Designing an antibody Fv against a bacterial antitoxin domain

A helical glutamate, with a tryptophan beside it and histidines nearby, marked the binding site on the target, an antitoxin Xre/MbcA/ParS-like toxin-binding domain-containing protein from Gammaproteobacteria. All structures and binding changes here were computed by a model, not measured.

Target sequence: MDTDINHASELYRTFELNRERLQLTQEKTAKAAKVVINILEFWELKHSPVHSLFKEELSKYELSSEYEFSDEFVFAASLILGIYADLRKLFLQDAHHIEWINSPHKHLEDDQPSKLIASGNAKHIEKVRDFIKFSL

Starting antibody: VH: QVQLVQSGAEVQKPGASVKVSCKASGYTLTYSLINWVRQATGQGLEWMGWMFRSRGEAGYAQKFQGRVTLTRNTSISTAYMELTSLRSEDTAVYYCATRGADGILSFFVFAYWGQGTLVTVSS VL: DIQLTQSPSSLSASVGDSVTITCRASQGIGNHLAWYQQRPGKVPEVLIYAASNLQSGVPSRFSGSGSGTDFTLTISSLQPEDVATYYCQKNGQPPRTFGQGTRLEIK

Predicted structure:
Amino acid sequence: MDTDINHASELYRTFELNRERLQLTQEKTAKAAKVVINILEFWELKHSPVHSLFKEELSKYELSSEYEFSDEFVFAASLILGIYADLRKLFLQDAHHIEWINSPHKHLEDDQPSKLIASGNAKHIEKVRDFIKFSL
Amino acid sequence: QVQLVQSGAEVQKPGASVKVSCKASGYTLTYSLINWVRQATGQGLEWMGWMFRSRGEAGYAQKFQGRVTLTRNTSISTAYMELTSLRSEDTAVYYCATRGADGILSFFVFAYWGQGTLVTVSS
Amino acid sequence: DIQLTQSPSSLSASVGDSVTITCRASQGIGNHLAWYQQRPGKVPEVLIYAASNLQSGVPSRFSGSGSGTDFTLTISSLQPEDVATYYCQKNGQPPRTFGQGTRLEIK
């Protein structure tokens, strides 16, 4: 249930609220990372650098209780959760959601949101998040 | 630039079938939904259904359920609309259409249209 | 399925007039409504998306308003090239239903 892609909106809101209040735990970040991995697979990005990044970070956490996720990793997770949550509200059918994420958009200099997300670079992912927020 | 080029005009008898093709070109079409719309002479636009090329999904307007089949051949970037059990009231121009490349709010508008294919059903 | 009813079915107006076309949805559709212009012998072209947003390249004399079930297309300062049939369309989630059209003529 907690790692279910269908609960991404609830998880995103909890994650952002706790992060803002400096109450975020490593355990909550690990749960977010598991949901992000499922989202990336839904977007057909399981062979991407971003997917590898999340799998690797989660593995490090699972191997050592002392491992701490970086602020940049936490931010990237938050961005991906937010992108998915907003798109799910706008595109209830999976086909329309997948079409949007894989289409070039002029506001992204004809890049595809999926390619920007796939890079694993938080600034590229933020560009997608900002585009969605601007368009709402 | 997106272009949609449709097959030529057809004349069919009642009870026959017709299959209209729509060939897409342009950098935006690998994952594009293709919509089909018809327009009888002097009449309004009527949405028939959609086909999602990359996933093979299709949806149909209730009026056409059971008579229309939407298919694709992704290797040649072509979508097809087949309408069976033709009647004289099926005489119309048939369009394929797809969305524009811009924004979330504009994503669903039909920004690019094929030139239309006249299908005439007469005895 | 959702039905869209346009009013009037046809109208005639003079160059320079302001005209208004309405579209009513049989149930709420939020802002998922577009307006199209089809000039004689041409394919339809989009004017307005998401109820009120002007498509790039469309003259500013066209405007759209409304949400939910009641929507309006307004053409201010009518021009001769505005002779066309105008359609509203519910889009977003299927079905992507068109209204029956409104034919605009110049006196």

Numbering ran sequentially along each chain. At the start, heavy-chain Arg99 formed a salt bridge with that glutamate, target Glu99, while heavy-chain Ile104 and Phe107 in CDR-H3 lay against target Trp100. The light chain reached target Leu92 and His96.

1. Light-chain His32 to Tyr with Gln93 to Ile was predicted to weaken binding. His32 had made no steady contact, and Gln93 had rested against target Leu92. The mutant could not be placed reliably, so contacts did not explain the loss.

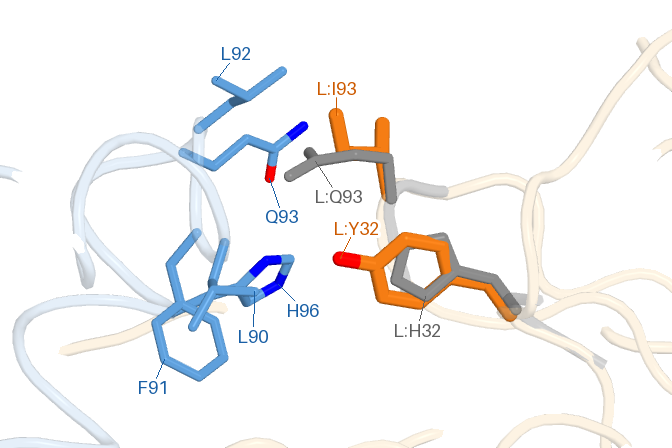
Light-chain Gln93 to Ile and His32 to Tyr, overlaid on the earlier pose near target Leu90 and Leu92, with old side chains gray, new ones orange and target residues blue. Throughout, dashed lines are the polar contacts of just the one model drawn; the text follows the consensus of the predictions, so the two can differ.

2. Heavy-chain Arg55 to Lys and Ala101 to Lys, with light-chain Gly92 to Asn, weakened predicted binding. Only Ala101 had held a steady contact, a hydrogen bond from its backbone to target His105. An uncertain pose left the cause open.

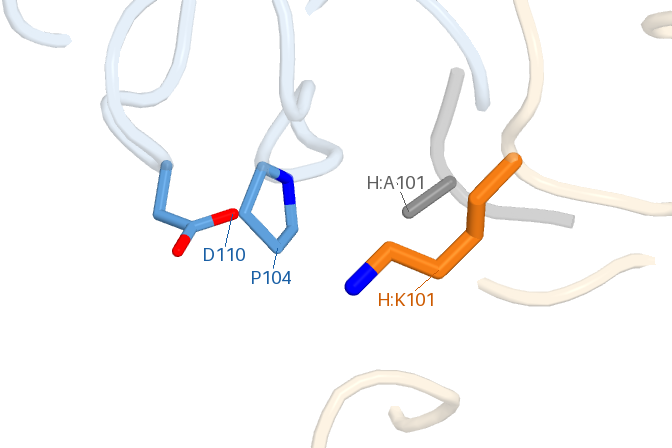
Heavy-chain Ala101 to Lys, with target Pro104 and Asp110.

3. Heavy-chain Leu29 to Ser, with light-chain His32 to Tyr and Arg96 to Tyr, was predicted to strengthen binding greatly. Light-chain Tyr96 kept arginine's hydrogen bond to target His96, perhaps suiting it better without the positive charge. Ser29 and Tyr32 newly grazed target Asn102 and Leu90, respectively. CDR-H3 gained hydrogen bonds to target His105 and Lys106 but lost one to Ser103. All three mutations entered the best design so far, their separate contributions unknown.

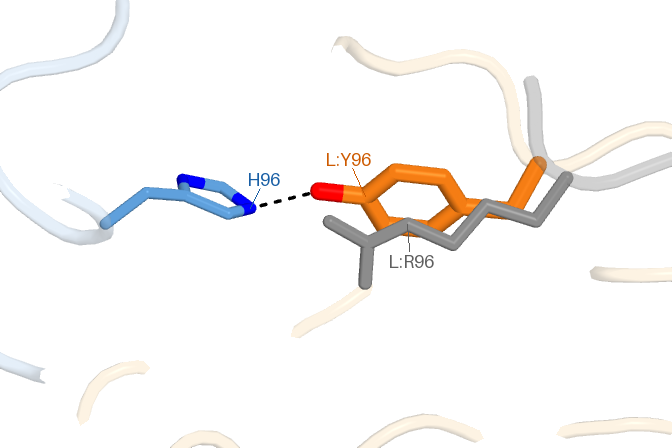
Light-chain Arg96 to Tyr, with target His96.

4. Heavy-chain Ser32 to Asn and Ile104 to Pro sharply weakened predicted binding. Ser32 had only brushed target Glu99, whereas Ile104 had nestled among target Leu90, Trp100, Ser135 and Leu136. Proline might have filled this largely hydrophobic patch poorly or bent the loop, but no dependable pose emerged.

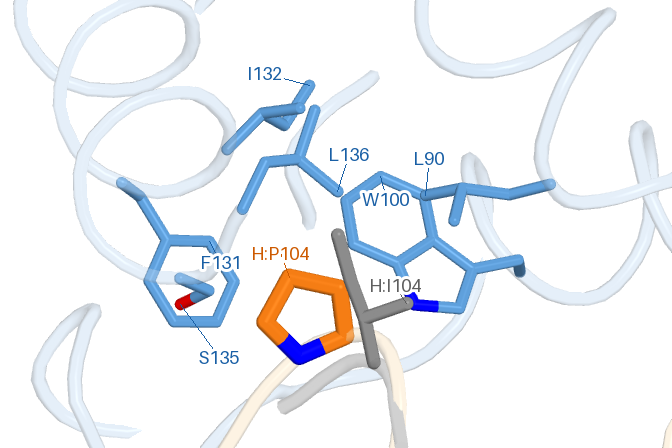
Heavy-chain Ile104 to Pro, with target Leu90, Trp100 and Leu136.

5. Heavy-chain Phe52 to Met and Phe108 to Leu, with light-chain Gly92 to Asn, were predicted to strengthen binding. Flexible Met52 kept contact with target Ala95 and Ile98 and added Glu99. Leu108 eased away from target Phe91, and Asn92 made no steady contact. Heavy-chain Ser29 gained a hydrogen bond to the target Asn102 backbone. This became the best design so far.

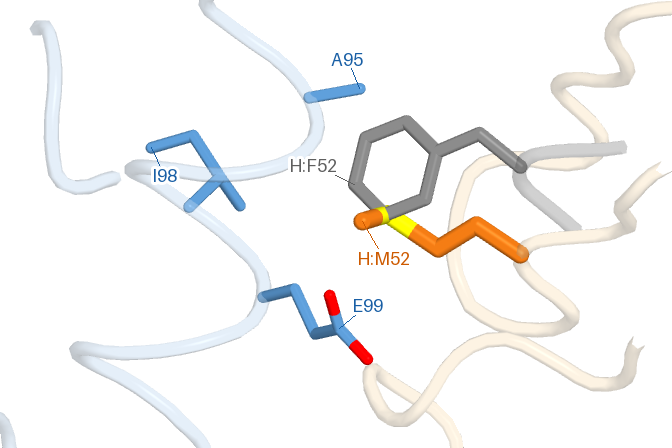
Heavy-chain Phe52 to Met, with target Ala95, Ile98 and Glu99.

6. With heavy-chain Arg55 to Tyr, Ala101 to Glu and Phe107 to Leu, predicted binding weakened greatly. Tyr55 reduced a salt bridge with target Glu44 to a hydrogen bond, Glu101 lost a backbone bond to target Lys106, and Leu107 shifted from target Ser103 and His105 toward Phe91 and His96. Heavy-chain Arg99 also lost its salt bridge, so poorer charge pairing may have contributed.

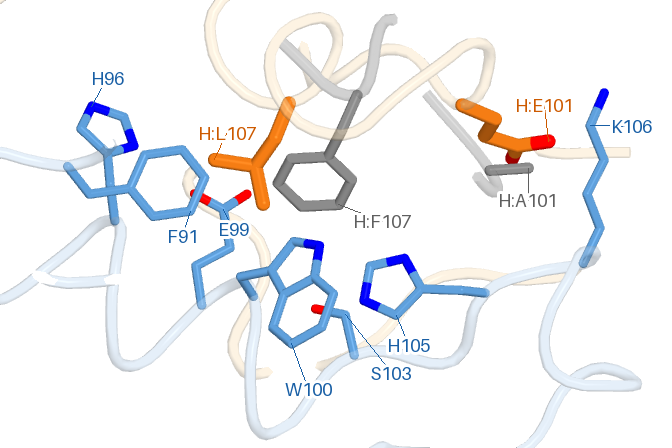
Heavy-chain Phe107 to Leu and Ala101 to Glu, with target Trp100, His105 and Lys106.

7. Heavy-chain Tyr31 to His, Asp102 to Glu and Phe107 to Ala were predicted to weaken binding severely. His31 still bonded to target Glu44 but left Ile98, and Glu102 gained a salt bridge to target Lys106. Ala107 gave up nearly all the ring's packing against target Glu99, Trp100, Ser103 and His105, plausibly leaving a cavity.

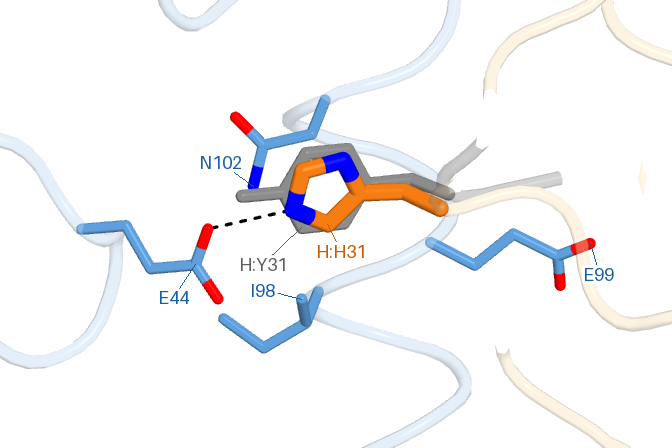
Heavy-chain Tyr31 to His, with target Glu44, Ile98 and Asn102.

8. Heavy-chain Thr28 to Asp, Asp102 to Asn and Leu108 to Phe weakened predicted binding. Asp28 lost a glancing contact with target Pro104, while Phe108 regained packing against target Phe91. Asn102 kept hydrogen bonds to target His107 but no longer packed against Lys106, whose positive charge may favor an acidic neighbor.

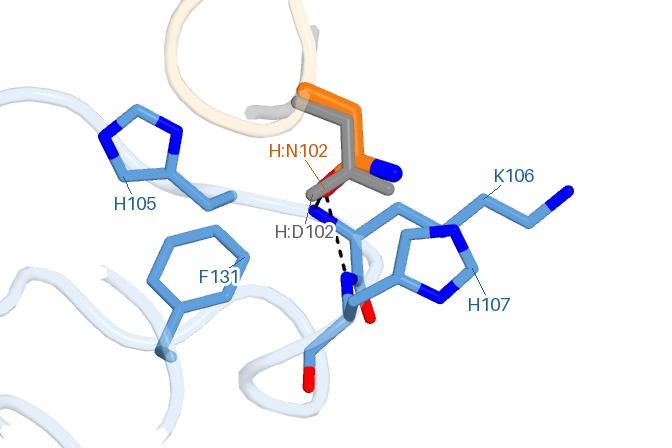
Heavy-chain Asp102 to Asn, with target Lys106 and His107.

9. Heavy-chain Leu33 to Pro and Arg99 to Asn were predicted to weaken binding greatly. Target Glu99 lost both the arginine's salt bridge and its hydrogen bond with the Leu33 backbone. Asparagine carries no charge and proline has no backbone NH, which probably left the glutamate poorly satisfied.

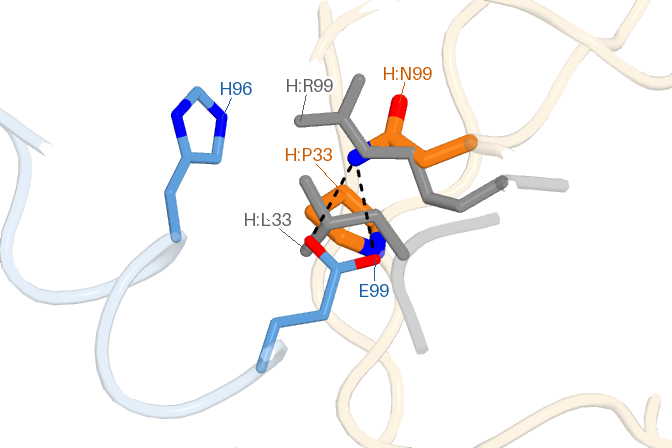
Heavy-chain Leu33 to Pro and Arg99 to Asn, with target His96 and Glu99.

10. Heavy-chain Gly103 to Pro and Phe107 to Leu, with light-chain Pro94 to Phe, left predicted binding about unchanged. Pro103 lost backbone bonds to target Trp100 and His105, Leu107 shifted as in mutant 6, and Phe94 traded target His96 for Ala95. New packing, including heavy-chain Leu108 against target His96, may have offset the losses. The mutations were not kept.

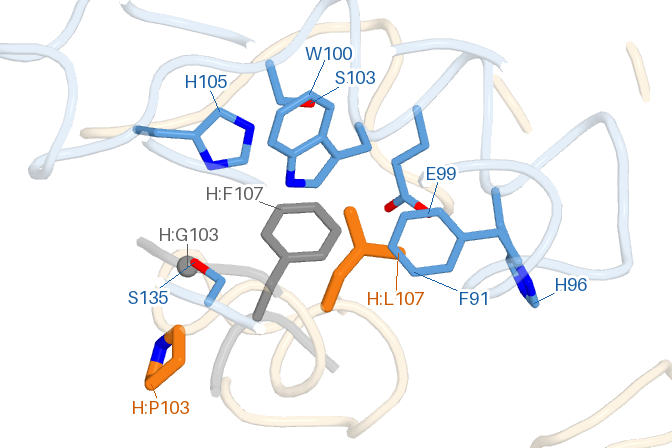
Heavy-chain Phe107 to Leu and Gly103 to Pro, with target Phe91, Trp100 and His105.

11. Combining heavy-chain Tyr31 to Asn and Arg99 to Asn was predicted to weaken binding. Neither short amide engaged the target steadily, whereas the tyrosine had met target Glu44, Ile98 and Asn102, and the arginine had paired with target Glu99. New hydrogen bonds from heavy-chain Ser54 to target Glu99 apparently did not make up the difference.

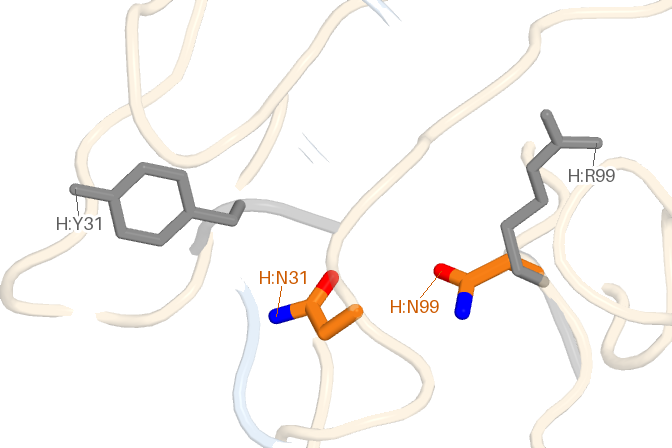
Heavy-chain Tyr31 to Asn and Arg99 to Asn, with the old binder overlaid on the new pose.

12. Heavy-chain Ser29 to Gly, Gly103 to Arg and Phe107 to Ile weakened predicted binding sharply. Gly29 lost the bond to target Asn102, Arg103 lost those to target Trp100 and His105, and Ile107 exchanged target Ser103 and His105 for Phe91. The thinner hydrogen-bond network was a possible cause, although mutant 10 had tolerated losing the Gly103 bonds.

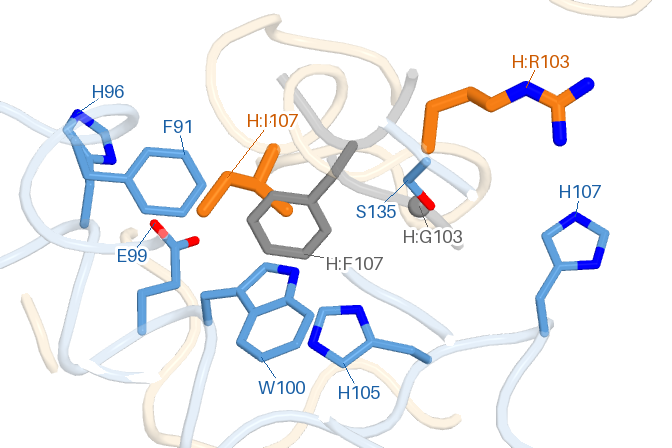
Heavy-chain Phe107 to Ile and Gly103 to Arg, with target Trp100, His105 and His107.

13. For heavy-chain Leu33 to Trp and Asp102 to Glu, with light-chain Tyr32 to Trp, the model predicted much weaker binding. Light-chain Trp32 met target Leu90 more fully, but Trp33 lost leucine's backbone bond to target Glu99 and most of its packing, suggesting it was too bulky. The longer Glu102 lost aspartate's hydrogen bonds to target His107.

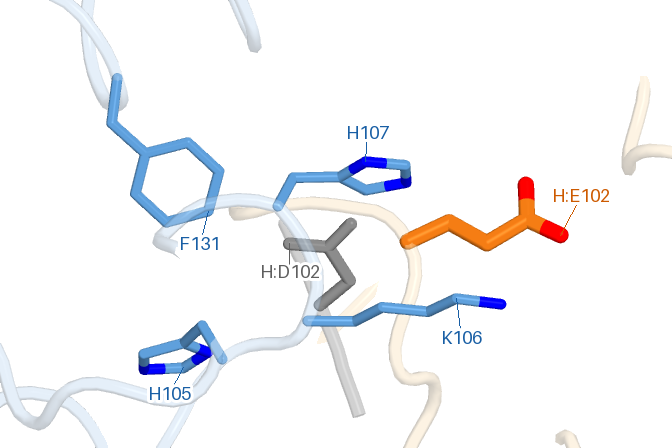
Heavy-chain Asp102 to Glu, with target Lys106 and His107.

14. Light-chain Gln93 to Ile and Pro94 to Asp were predicted to strengthen binding. In CDR-L3, Ile93 settled against target Leu92 and Gln93, which glutamine had only skimmed. Asp94 gave up proline's contact with target His96 but hydrogen-bonded to target Gln93 through both backbone and side chain, perhaps helped by its freed backbone NH. Heavy-chain Arg99 also reached target His96. This became the best design so far.

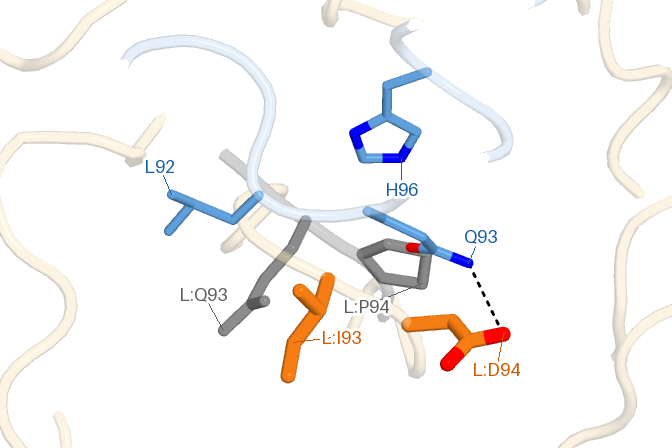
Light-chain Pro94 to Asp and Gln93 to Ile, with target Leu92, Gln93 and His96.

15. Heavy-chain Leu33 to Ala with Phe107 to Leu greatly weakened predicted binding. Both original residues had pressed against target Glu99 and its helical neighbors. Shrinking them together may have loosened that packing, though the new pose was too uncertain to tell.

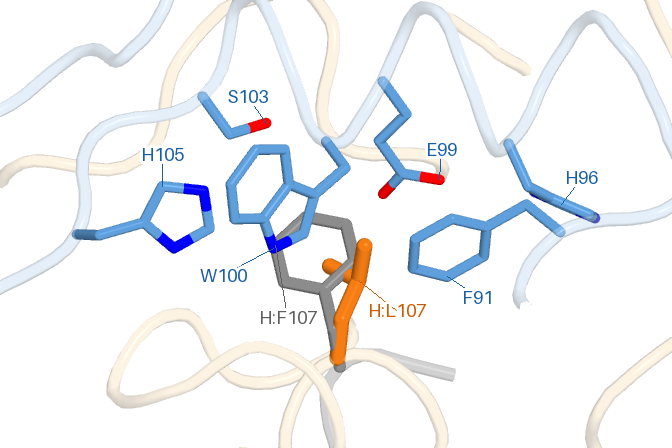
Heavy-chain Phe107 to Leu, with target Glu99, Trp100 and His105.

16. Heavy-chain Tyr27 to Asn, Tyr31 to Leu and Ser32 to Gly, all in CDR-H1, were predicted to weaken binding severely. Tyr27 had covered target Pro104 and hydrogen-bonded to target Asp110 and the His105 and Lys106 backbone; Asn27 kept none of this. Leu31 lost target Glu44, Ile98 and Asn102, while position 32 stayed marginal. Losing both tyrosines seemed the likeliest cause.

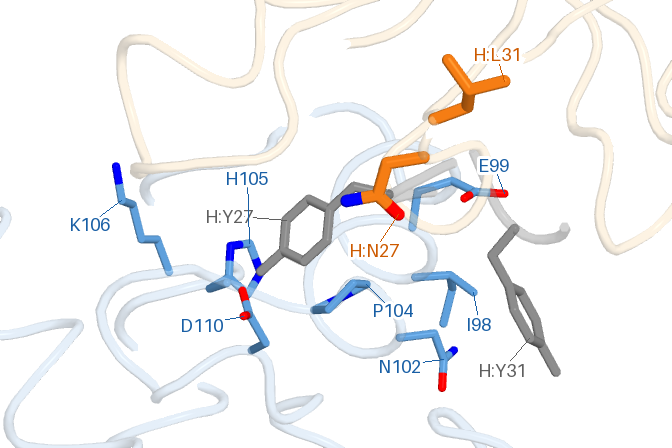
Heavy-chain Tyr27 to Asn and Tyr31 to Leu, with target Ile98, Pro104 and Asp110.

17. With heavy-chain Tyr27 to Arg, Ser32 to Gly and Gly103 to Tyr, predicted binding weakened. Arg27 formed a salt bridge with target Asp110 but lost tyrosine's bonds to the target backbone. Gly32 still grazed target Glu99, and Tyr103 traded a backbone bond to target Trp100 for packing against His107. The new contacts apparently did not repay those lost.

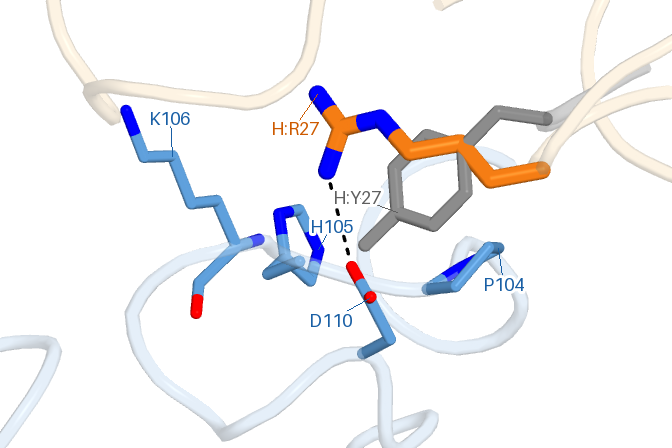
Heavy-chain Tyr27 to Arg, with target Pro104 and Asp110.

Mutant 14 was the best overall, with far stronger predicted binding than the start and a confidently modelled interface. It carried heavy-chain Ser29, Met52 and Leu108, and light-chain Tyr32, Asn92, Ile93, Asp94 and Tyr96. Light-chain Tyr32 and Ile93 had fared worse together in mutant 1, suggesting that their surroundings mattered.

Final antibody: VH: QVQLVQSGAEVQKPGASVKVSCKASGYTSTYSLINWVRQATGQGLEWMGWMMRSRGEAGYAQKFQGRVTLTRNTSISTAYMELTSLRSEDTAVYYCATRGADGILSFLVFAYWGQGTLVTVSS VL: DIQLTQSPSSLSASVGDSVTITCRASQGIGNYLAWYQQRPGKVPEVLIYAASNLQSGVPSRFSGSGSGTDFTLTISSLQPEDVATYYCQKNNIDPYTFGQGTRLEIK

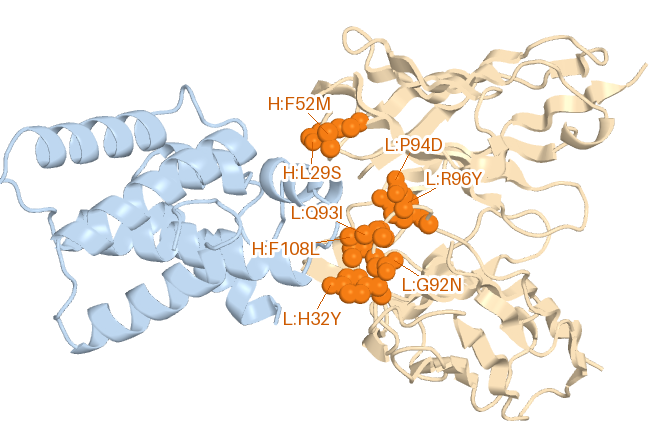
The final complex, with the target pale blue, the binder pale orange and side chains that differed from the start as orange spheres.

The predictions favored surrounding target Glu99 with a positive charge at heavy-chain 99 and a medium-sized hydrophobic residue with a free backbone NH at heavy-chain 33. They also favored heavy-chain Ile104 and Phe107 against target Trp100, heavy-chain Asp102 beside target Lys106 and His107, and tyrosines at heavy-chain 27 and 31 for both packing and hydrogen bonding. On the light chain, hydrophobic Ile93 and hydrogen-bonding Tyr32, Asp94 and Tyr96 suited the target stretch from Lys89 to His96.

Because mutations came in groups, each preference remained an inference. The predictions argued against removing the heavy-chain tyrosines at 27 and 31, neutralizing heavy-chain Arg99, replacing heavy-chain Asp102 or Leu33, and putting proline at heavy-chain 104. Shrinking heavy-chain Phe107 usually accompanied much weaker predicted binding, with leucine tolerated in only one combination.